The target is a MoaD/ThiS family protein from Gammaproteobacteria.

Target sequence: MTRPEYSSDMTTQVIFSSELQRVTGVRETNVEAEDYRSLVSEITDRYKELMATDIMDMSVAINGEIITEPMLEKISPGSEVHFLYRIEGG

Starting minibinder sequence: QSGLSKKERARVEIRRSYEGRLLGVRLLFQDALHSPNYRDPETIQEAYNKARKFRRFFLARARRILREAA

Structure prediction before any mutation:
């Protein structure tokens, strides 16, 4: 039994906030996750210097919509996920 | 009443999506200005281009929601 070898056209694009980019060294990456929790795990597994809390403290837009409570959010293949810096207080 | 109609659910969902997009646009520009490359005009241009894409995402979503509620 052979896994499909590529699904990059159907993966989800993750665009990092400026703060996360300083840690990852890249502007963006692709993930195969289909929900927010899996997406966070895939990112922290790939970028060992990131803690899950670093990611979950950022605002997240899924396909252009900020999702205020993303923990149970599903993410369709081929989606765009933006992590965005949020200035509290001010 | 004991449940929103399909029309009422569609209205609520569209409003939520619209407000989520407006907030997303605001945060795109905040993030661009927080970027270490903020002096490069391409940084703001990129945020503007993403904001236009967020608008397109919203319009597609709204059309789908209305279609499904018909």
């Amino acid at each position: 039994m052979t896994r499909p070898e590529y699904s990059s056209d159907m993966t989800t694009q993750v665009i990092f906030s400026s703060e996360l980019q300083r840690v990852t060294g890249v502007r963006e990456t692709n993930v195969e996750a289909e929900d927010y929790r899996s997406l966070v795990s895939e990112i922290t597994d790939r970028y060992k210097e990131l803690m899950a809390t670093d990611i979950m403290d950022m605002s997240v837009a899924i396909n252009g919509e900020i999702i205020t409570e993303p923990m149970l959010e599903k993410i369709s293949p081929g989606s765009e996920v933006h992590f965005l810096y949020r200035i509290e207080g001010g | 009443q004991s449940g929103l109609s399909k029309k009422e659910r569609a209205r609520v969902e569209i409003r939520r999506s619209y407000e989520g997009r407006l907030l997303g646009v605001r945060l795109l520009f905040q993030d661009a200005l927080h970027s270490p490359n903020y002096r490069d005009p391409e940084t703001i241009q990129e945020a503007y281009n993403k904001a236009r894409k967020f608008r397109r995402f919203f319009l597609a979503r709204a059309r789908r929601i209305l279609r499904e509620a018909a």

Every structure and every effect on binding described here is predicted by computation rather than measured.

## Round 1

Problem: What happens when the binder takes G20Y in its first helix and S35N in the loop?

Solution: The variant scores far below the starting design. The binder's G20 forms a backbone-to-backbone hydrogen bond with target I66, and S35 grazes target S18. After the changes, the binder cannot be placed reliably. A rigid aromatic ring may disturb that backbone pairing, but neither change is tested alone.

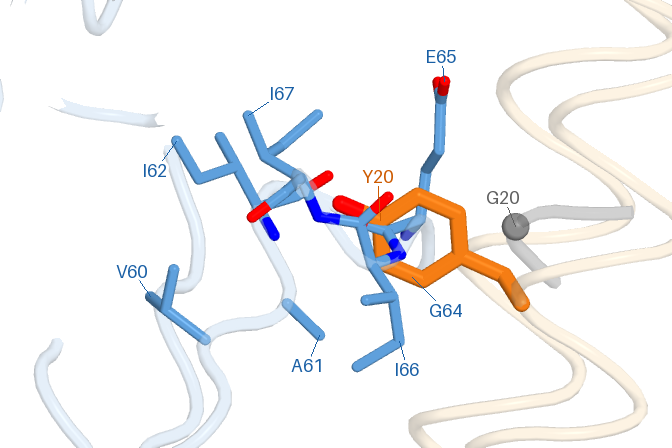
G20Y overlaid on the earlier pose, with the old residue gray, the new one orange, and target residues including E65 and I66 blue. These views use one predicted model apiece and draw its polar contacts as dashes; the description keeps to bonds found in a majority of the models.

## Round 2

Problem: How does the starting design respond to R21F in the first helix and P36E in the loop?

Solution: The variant outperforms it in silico, and both changes are carried forward. Binder position 21 only brushes target G64 and E65, before and after. E36 comes just within reach of target R22, whereas proline has no lasting contact, so charge attraction may contribute. Elsewhere, binder R61 settles against target E65, while binder E46 loses its salt bridge to target R27. The credit cannot be divided.

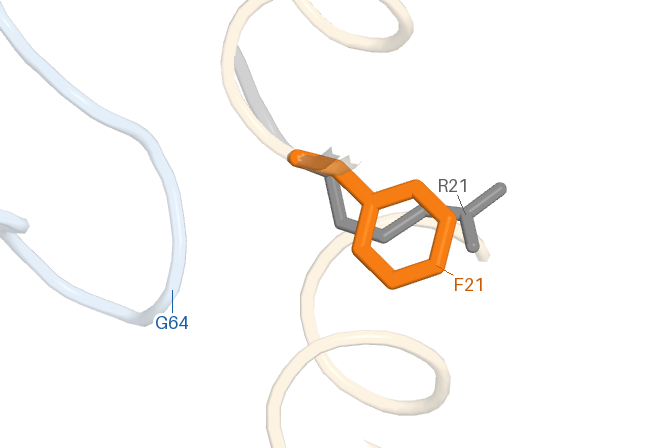
R21F beside target G64.

## Round 3

Problem: What follows from removing two binder charges, with D31I in the first helix and E36Q in the loop?

Solution: This pair scores below the best design so far. D31 rests on target S17 and hydrogen-bonds to the backbone of target S18 and Y85. Isoleucine lies against target L84 and Y85, but its hydrocarbon side chain cannot accept those bonds. Q36 also loses the faint contact with target R22, so either loss could matter.

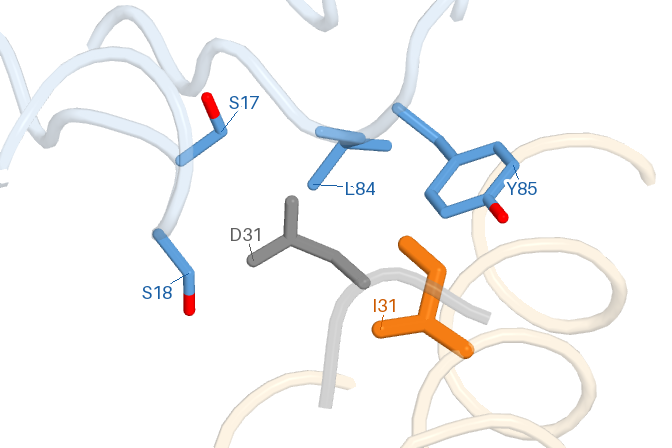
D31I among target S17, S18, L84 and Y85.

## Round 4

Problem: How does the binder fare with Q30K in the first helix and F54T in the second?

Solution: It underperforms the best design so far by a wide margin in silico. Q30 has no stable partner, while F54 covers target A61, G64 and H82. The variant has no dependable bound structure. Small, polar threonine probably cannot replace the ring, though the added lysine may share the blame.

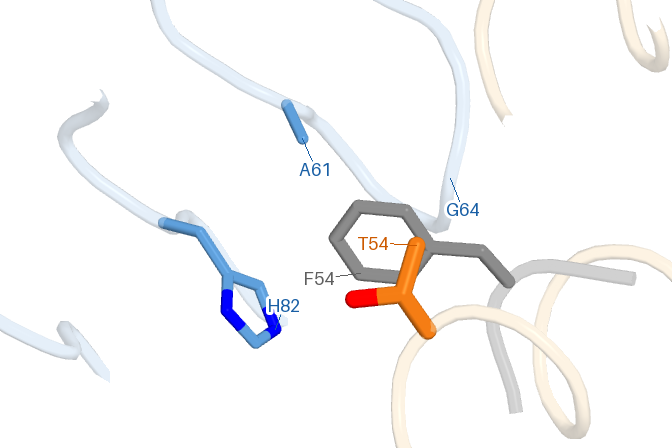
F54T facing target A61, G64 and H82.

## Round 5

Problem: What about F54W, together with G24P in the binder's first helix?

Solution: The result scores far below the best design so far. G24 skims target I66 and L84, whereas proline presses on target A61, E65 and I66. W54 keeps target G64 and H82 and hydrogen-bonds to E80, but leaves A61. Among other shifts, binder L27 loses target I66. Proline may distort the helix, or the larger ring may fit poorly.

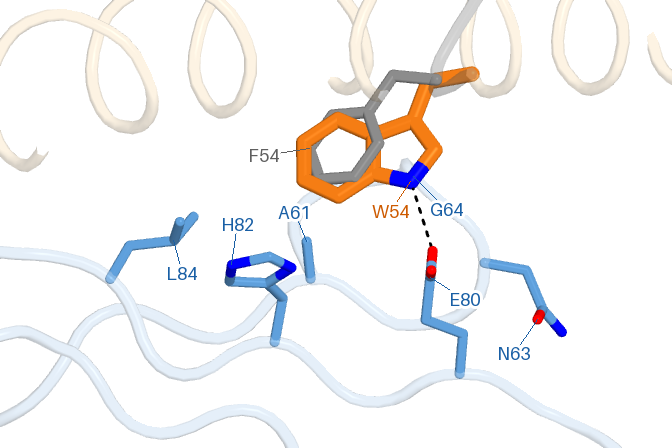
F54W with target residues including A61, G64, E80 and H82.

## Round 6

Problem: What do K53L and R61A, both in the binder's second helix, do?

Solution: In silico, they heavily underperform the best design so far. Leucine gives up K53's salt bridge to target E80. Alanine gives up R61's salt bridge to target E65 and its hydrogen bond to the backbone of target N63. The backbone pairing with target I66 also disappears. These acidic target residues appear to favor positive partners.

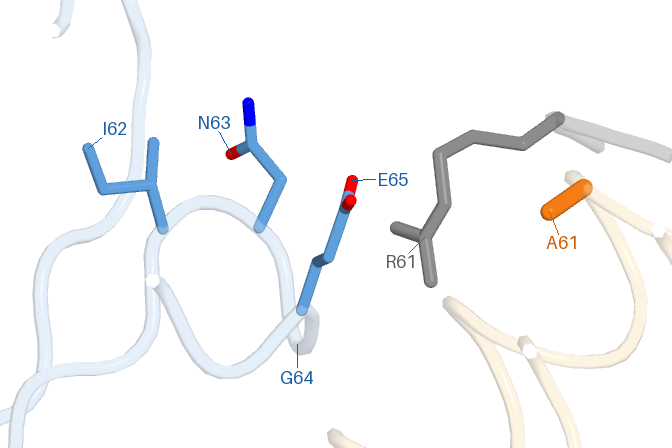
R61A near target N63, G64 and E65.

## Round 7

Problem: Where do F21S in the first helix and E36W in the loop leave the binder?

Solution: It scores below the best design so far. Serine grazes target G64 and E65 much as phenylalanine does, and tryptophan loses glutamate's light contact with target R22. Binder E46 regains its salt bridge to target R27. Removing the loop's negative charge may hurt, but these contacts explain little.

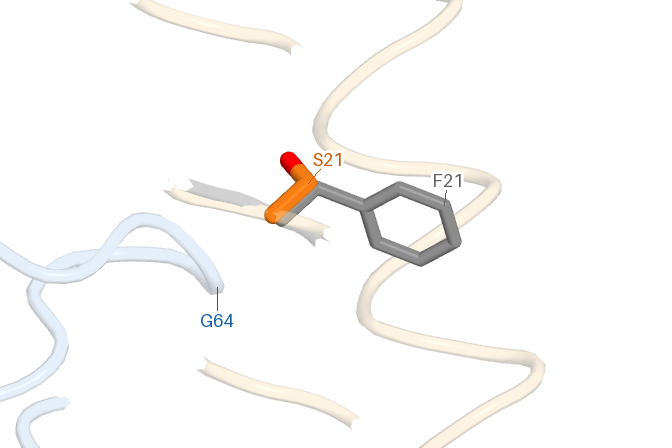
F21S next to target G64.

## Round 8

Problem: Does L23I, a swap between isomers in the binder's first helix, make a difference?

Solution: It underperforms the best design so far in silico. Both side chains lie against target I66, and binder E46 gains a salt bridge to target R27, so the contacts do not explain the drop. Isoleucine branches closer to the backbone and generally suits a helix less well, which is one possible cause.

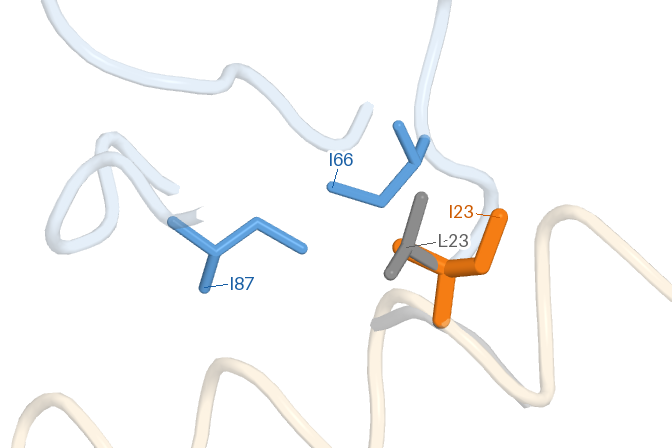
L23I with target I66 and I87.

## Round 9

Problem: What comes of combining G20R and L23M in the binder's first helix?

Solution: The pair scores about level with the best design so far and is not kept. R20 preserves the backbone bond to target I66 and adds contact with target E65. M23 keeps leucine's contact with target I66 and extends to I87. Despite the broader contact, the changes are either neutral or offset each other.

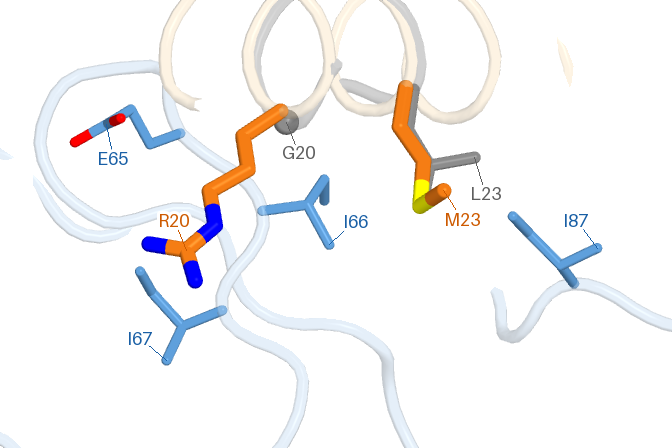
G20R and L23M near target E65, I66, I67 and I87.

## Round 10

Problem: What does the binder change G20R do alone?

Solution: It scores above the best design so far and is carried forward. Arginine retains glycine's backbone bond to target I66 and lays a long, positive side chain against acidic target E65, a plausible source of the gain. Binder S17 also hydrogen-bonds to that glutamate, binder Q30 meets target Y85, and binder D31 adds a backbone hydrogen bond with target S18. In the previous round, L23M apparently cancels this benefit.

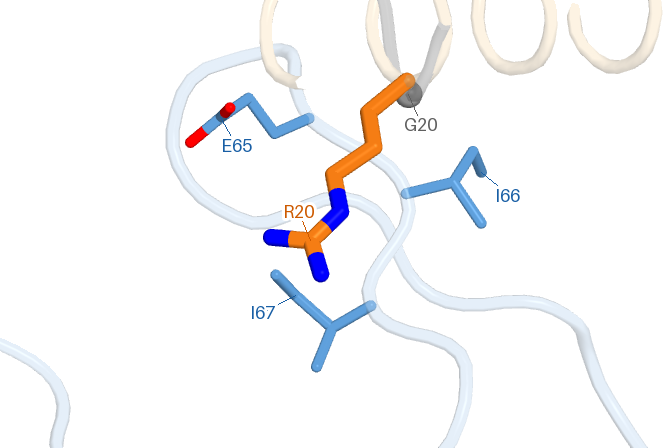
G20R alongside target E65, I66 and I67.

## Round 11

Problem: How much do Q30N in the binder's first helix and E46Q in its second matter?

Solution: The variant roughly ties the best design so far in silico and is set aside. Shorter N30 only skims target Y85, on which glutamine rests, and neutral Q46 loses the salt bridge to target R27. Neither interaction seems essential, although new contact between binder D31 and target L84 may compensate.

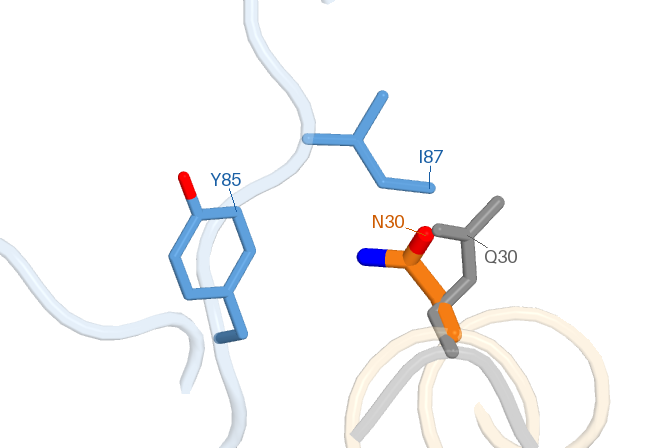
Q30N near target Y85 and I87.

## Round 12

Problem: What is the effect of S35H in the binder's loop with R61K in its second helix?

Solution: Together they score below the best design so far. Histidine makes fuller contact with target S18 than serine does, but binder D31 loses hydrogen bonds there. Lysine keeps the salt bridge to target E65, yet lacks arginine's packing against it and its bond to the backbone of target N63. Charge alone may not suffice at position 61, or histidine may displace D31.

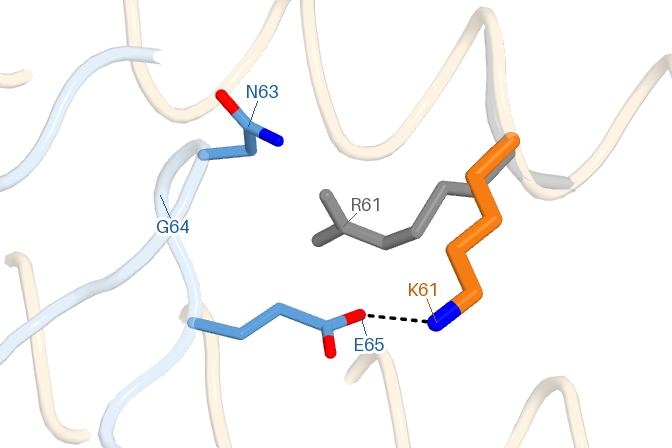
R61K opposite target N63, G64 and E65.

## Round 13

Problem: How does the binder respond to R20K in the first helix and F57W in the second?

Solution: It outperforms the best design so far in silico, and both changes stay. K20 keeps arginine's contacts with target E65 and I66. F57 lies on target N63 and E80, and the broader tryptophan also covers G64 and H82. That coverage is a plausible explanation, though it is not isolated. The gain comes despite binder K50 approaching the similarly charged target R27.

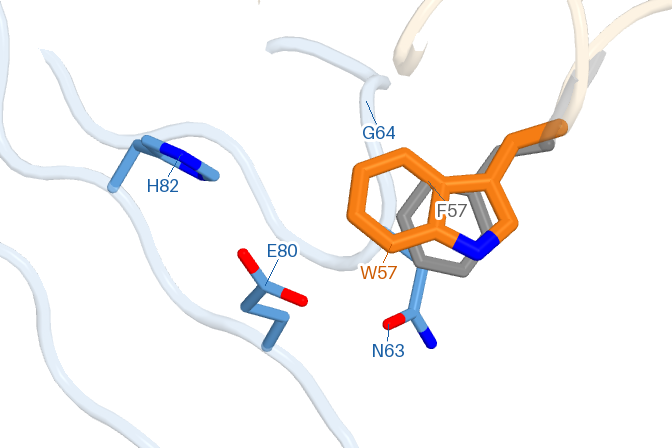
F57W with target N63, G64, E80 and H82.

## Round 14

Problem: What results from F21V and L23Y in the binder's first helix?

Solution: This variant scores far below the best design so far. Beforehand, F21 only brushes target G64, while L23 sits against target I66. Afterward, no trustworthy arrangement of the complex emerges. Tyrosine may be too bulky and polar for leucine's place, and valine is a poor helix former, so either could be responsible.

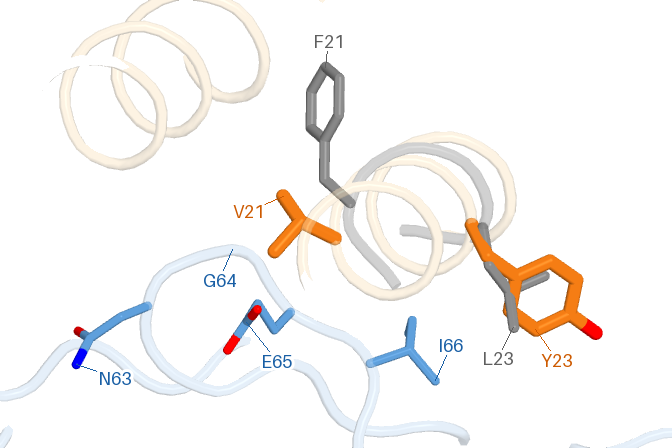
L23Y and F21V overlaid on the earlier pose, near target N63, G64, E65 and I66.

## Round 15

Problem: What if the binder's second helix takes F54Q and R61H?

Solution: The design greatly underperforms the best so far in silico, and its position on the target becomes uncertain. Glutamine removes the ring lying over target A61, G64 and H82. Histidine is shorter than arginine and mostly neutral, so it is unlikely to reproduce the bonds to target N63 and E65. Their separate costs are unknown.

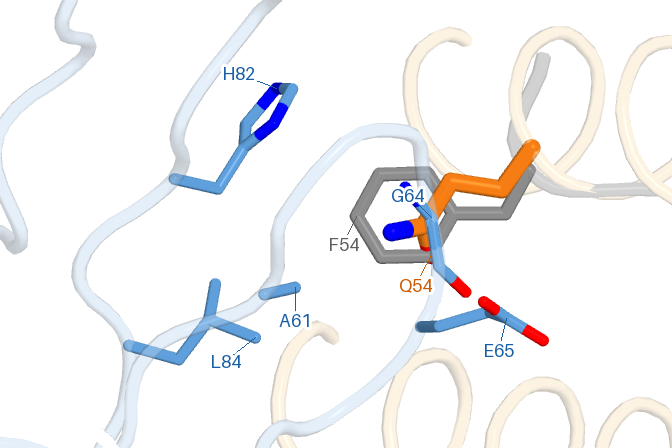
F54Q overlaid on the earlier pose, with target residues including A61, G64 and H82.

## Round 16

Problem: How do H34Y in the binder's first helix and E36S in the adjoining loop fare?

Solution: They score far below the best design so far. There, H34 hydrogen-bonds to target Y85, and E36 now forms a full salt bridge with target R22. Tyrosine still touches Y85 but trades that hydrogen bond for a backbone one with R22, which serine hardly reaches. Losing either polar interaction could account for the fall.

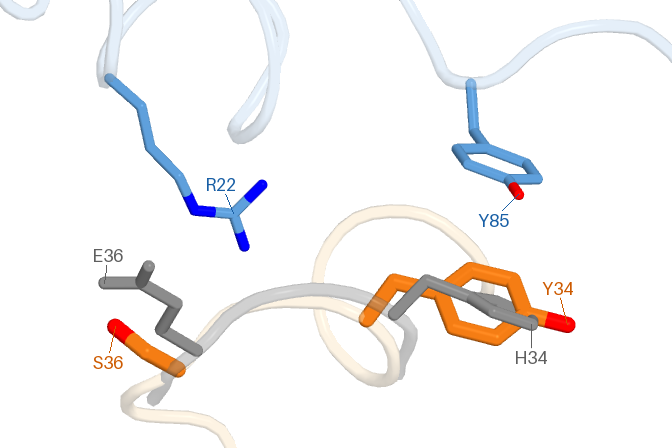
H34Y and E36S with target R22 and Y85.

## Round 17

Problem: What happens with R52A and W57Q in the binder's second helix?

Solution: The pair underperforms the best design so far in silico. Position 52 has no persistent target contact in either form. Q57 still touches target N63 and hydrogen-bonds to target E80 and the G64 backbone, but lacks tryptophan's packing over G64, E80 and H82. Those bonds seem a poor trade for the ring, although an indirect effect of R52A remains possible.

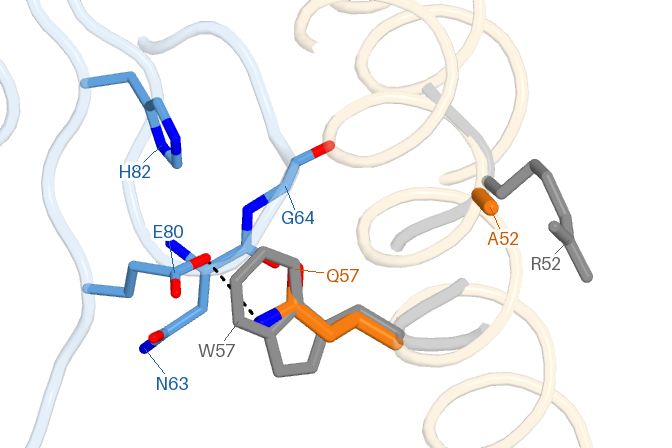
W57Q and R52A, shown with target N63, G64, E80 and H82.

## Round 18

Problem: What does L23M do alone in the binder's first helix?

Solution: It scores about the same as the best design so far, so leucine stays. Both residues rest on target I66, and no other contact shifts. Flexible, nonpolar methionine seems an adequate substitute here, which suggests that its apparent cost in round 9 depends on the surrounding sequence.

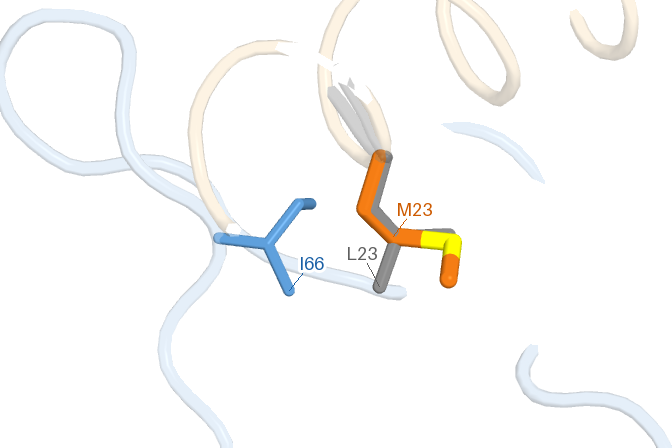
L23M beside target I66.

## Round 19

Problem: What comes of K20R in the binder's first helix with R61M in its second?

Solution: The variant scores below the best design so far. R20 still touches target E65, but the backbone bond to target I66 is lost. M61 also touches E65, without arginine's salt bridge or its bond to the backbone of target N63. Since R20 serves well in round 10, R61M is the likelier cause, though it is not tested alone.

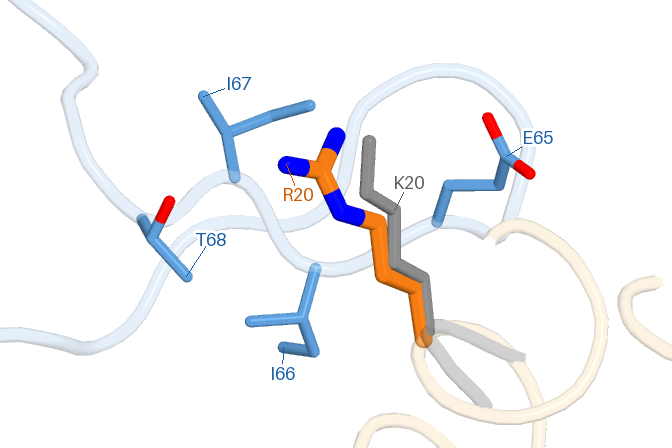
K20R near target E65, I66, I67 and T68.

## The resulting design

The best design overall comes from round 13. It carries G20K, R21F, P36E and F57W relative to the starting design and scores far above it.

Final sequence: QSGLSKKERARVEIRRSYEKFLLGVRLLFQDALHSENYRDPETIQEAYNKARKFRRWFLARARRILREAA

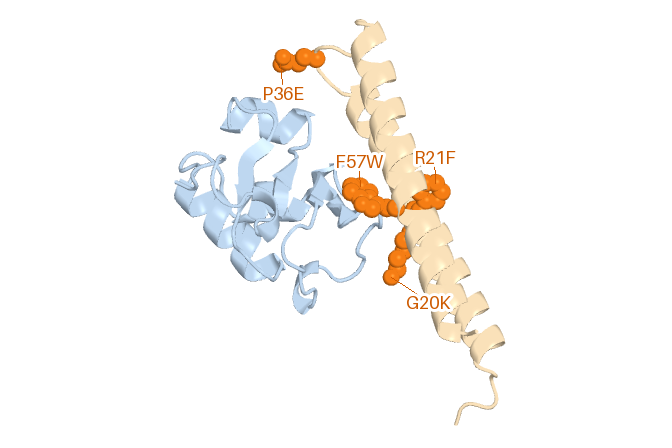
The whole final complex, with the target pale blue, the binder pale orange, and side chains that differ from the start as orange spheres.

## What this target wants

The predictions favor a nonpolar core supplied by both binder helices. L23, L27 and L28 together cover target I66, L84 and Y85, while F54 and W57 cover the patch around target A61, G64 and H82. Leucine suits position 23, with methionine sometimes tolerated. Phenylalanine is preferred at 54 and a broad aromatic ring at 57.

Around that core, the predictions favor complementary charges and hydrogen bonds. Binder position 20 does best with lysine or arginine against target E65, with its backbone bonded to target I66. Binder R61 engages target E65 and N63, K53 pairs with target E80, and E36 pairs with target R22. Binder D31 and H34 supply hydrogen bonds to target S18 and Y85, respectively. Positions 30 and 46 appear more forgiving.

The modelled results argue against tyrosine at binder positions 20, 23 or 34, isoleucine at 23, proline at 24, replacing F54 or R61, and removing the charges at 31, 36 or 53. Most of these warnings come from paired changes, so they are less certain for any single position.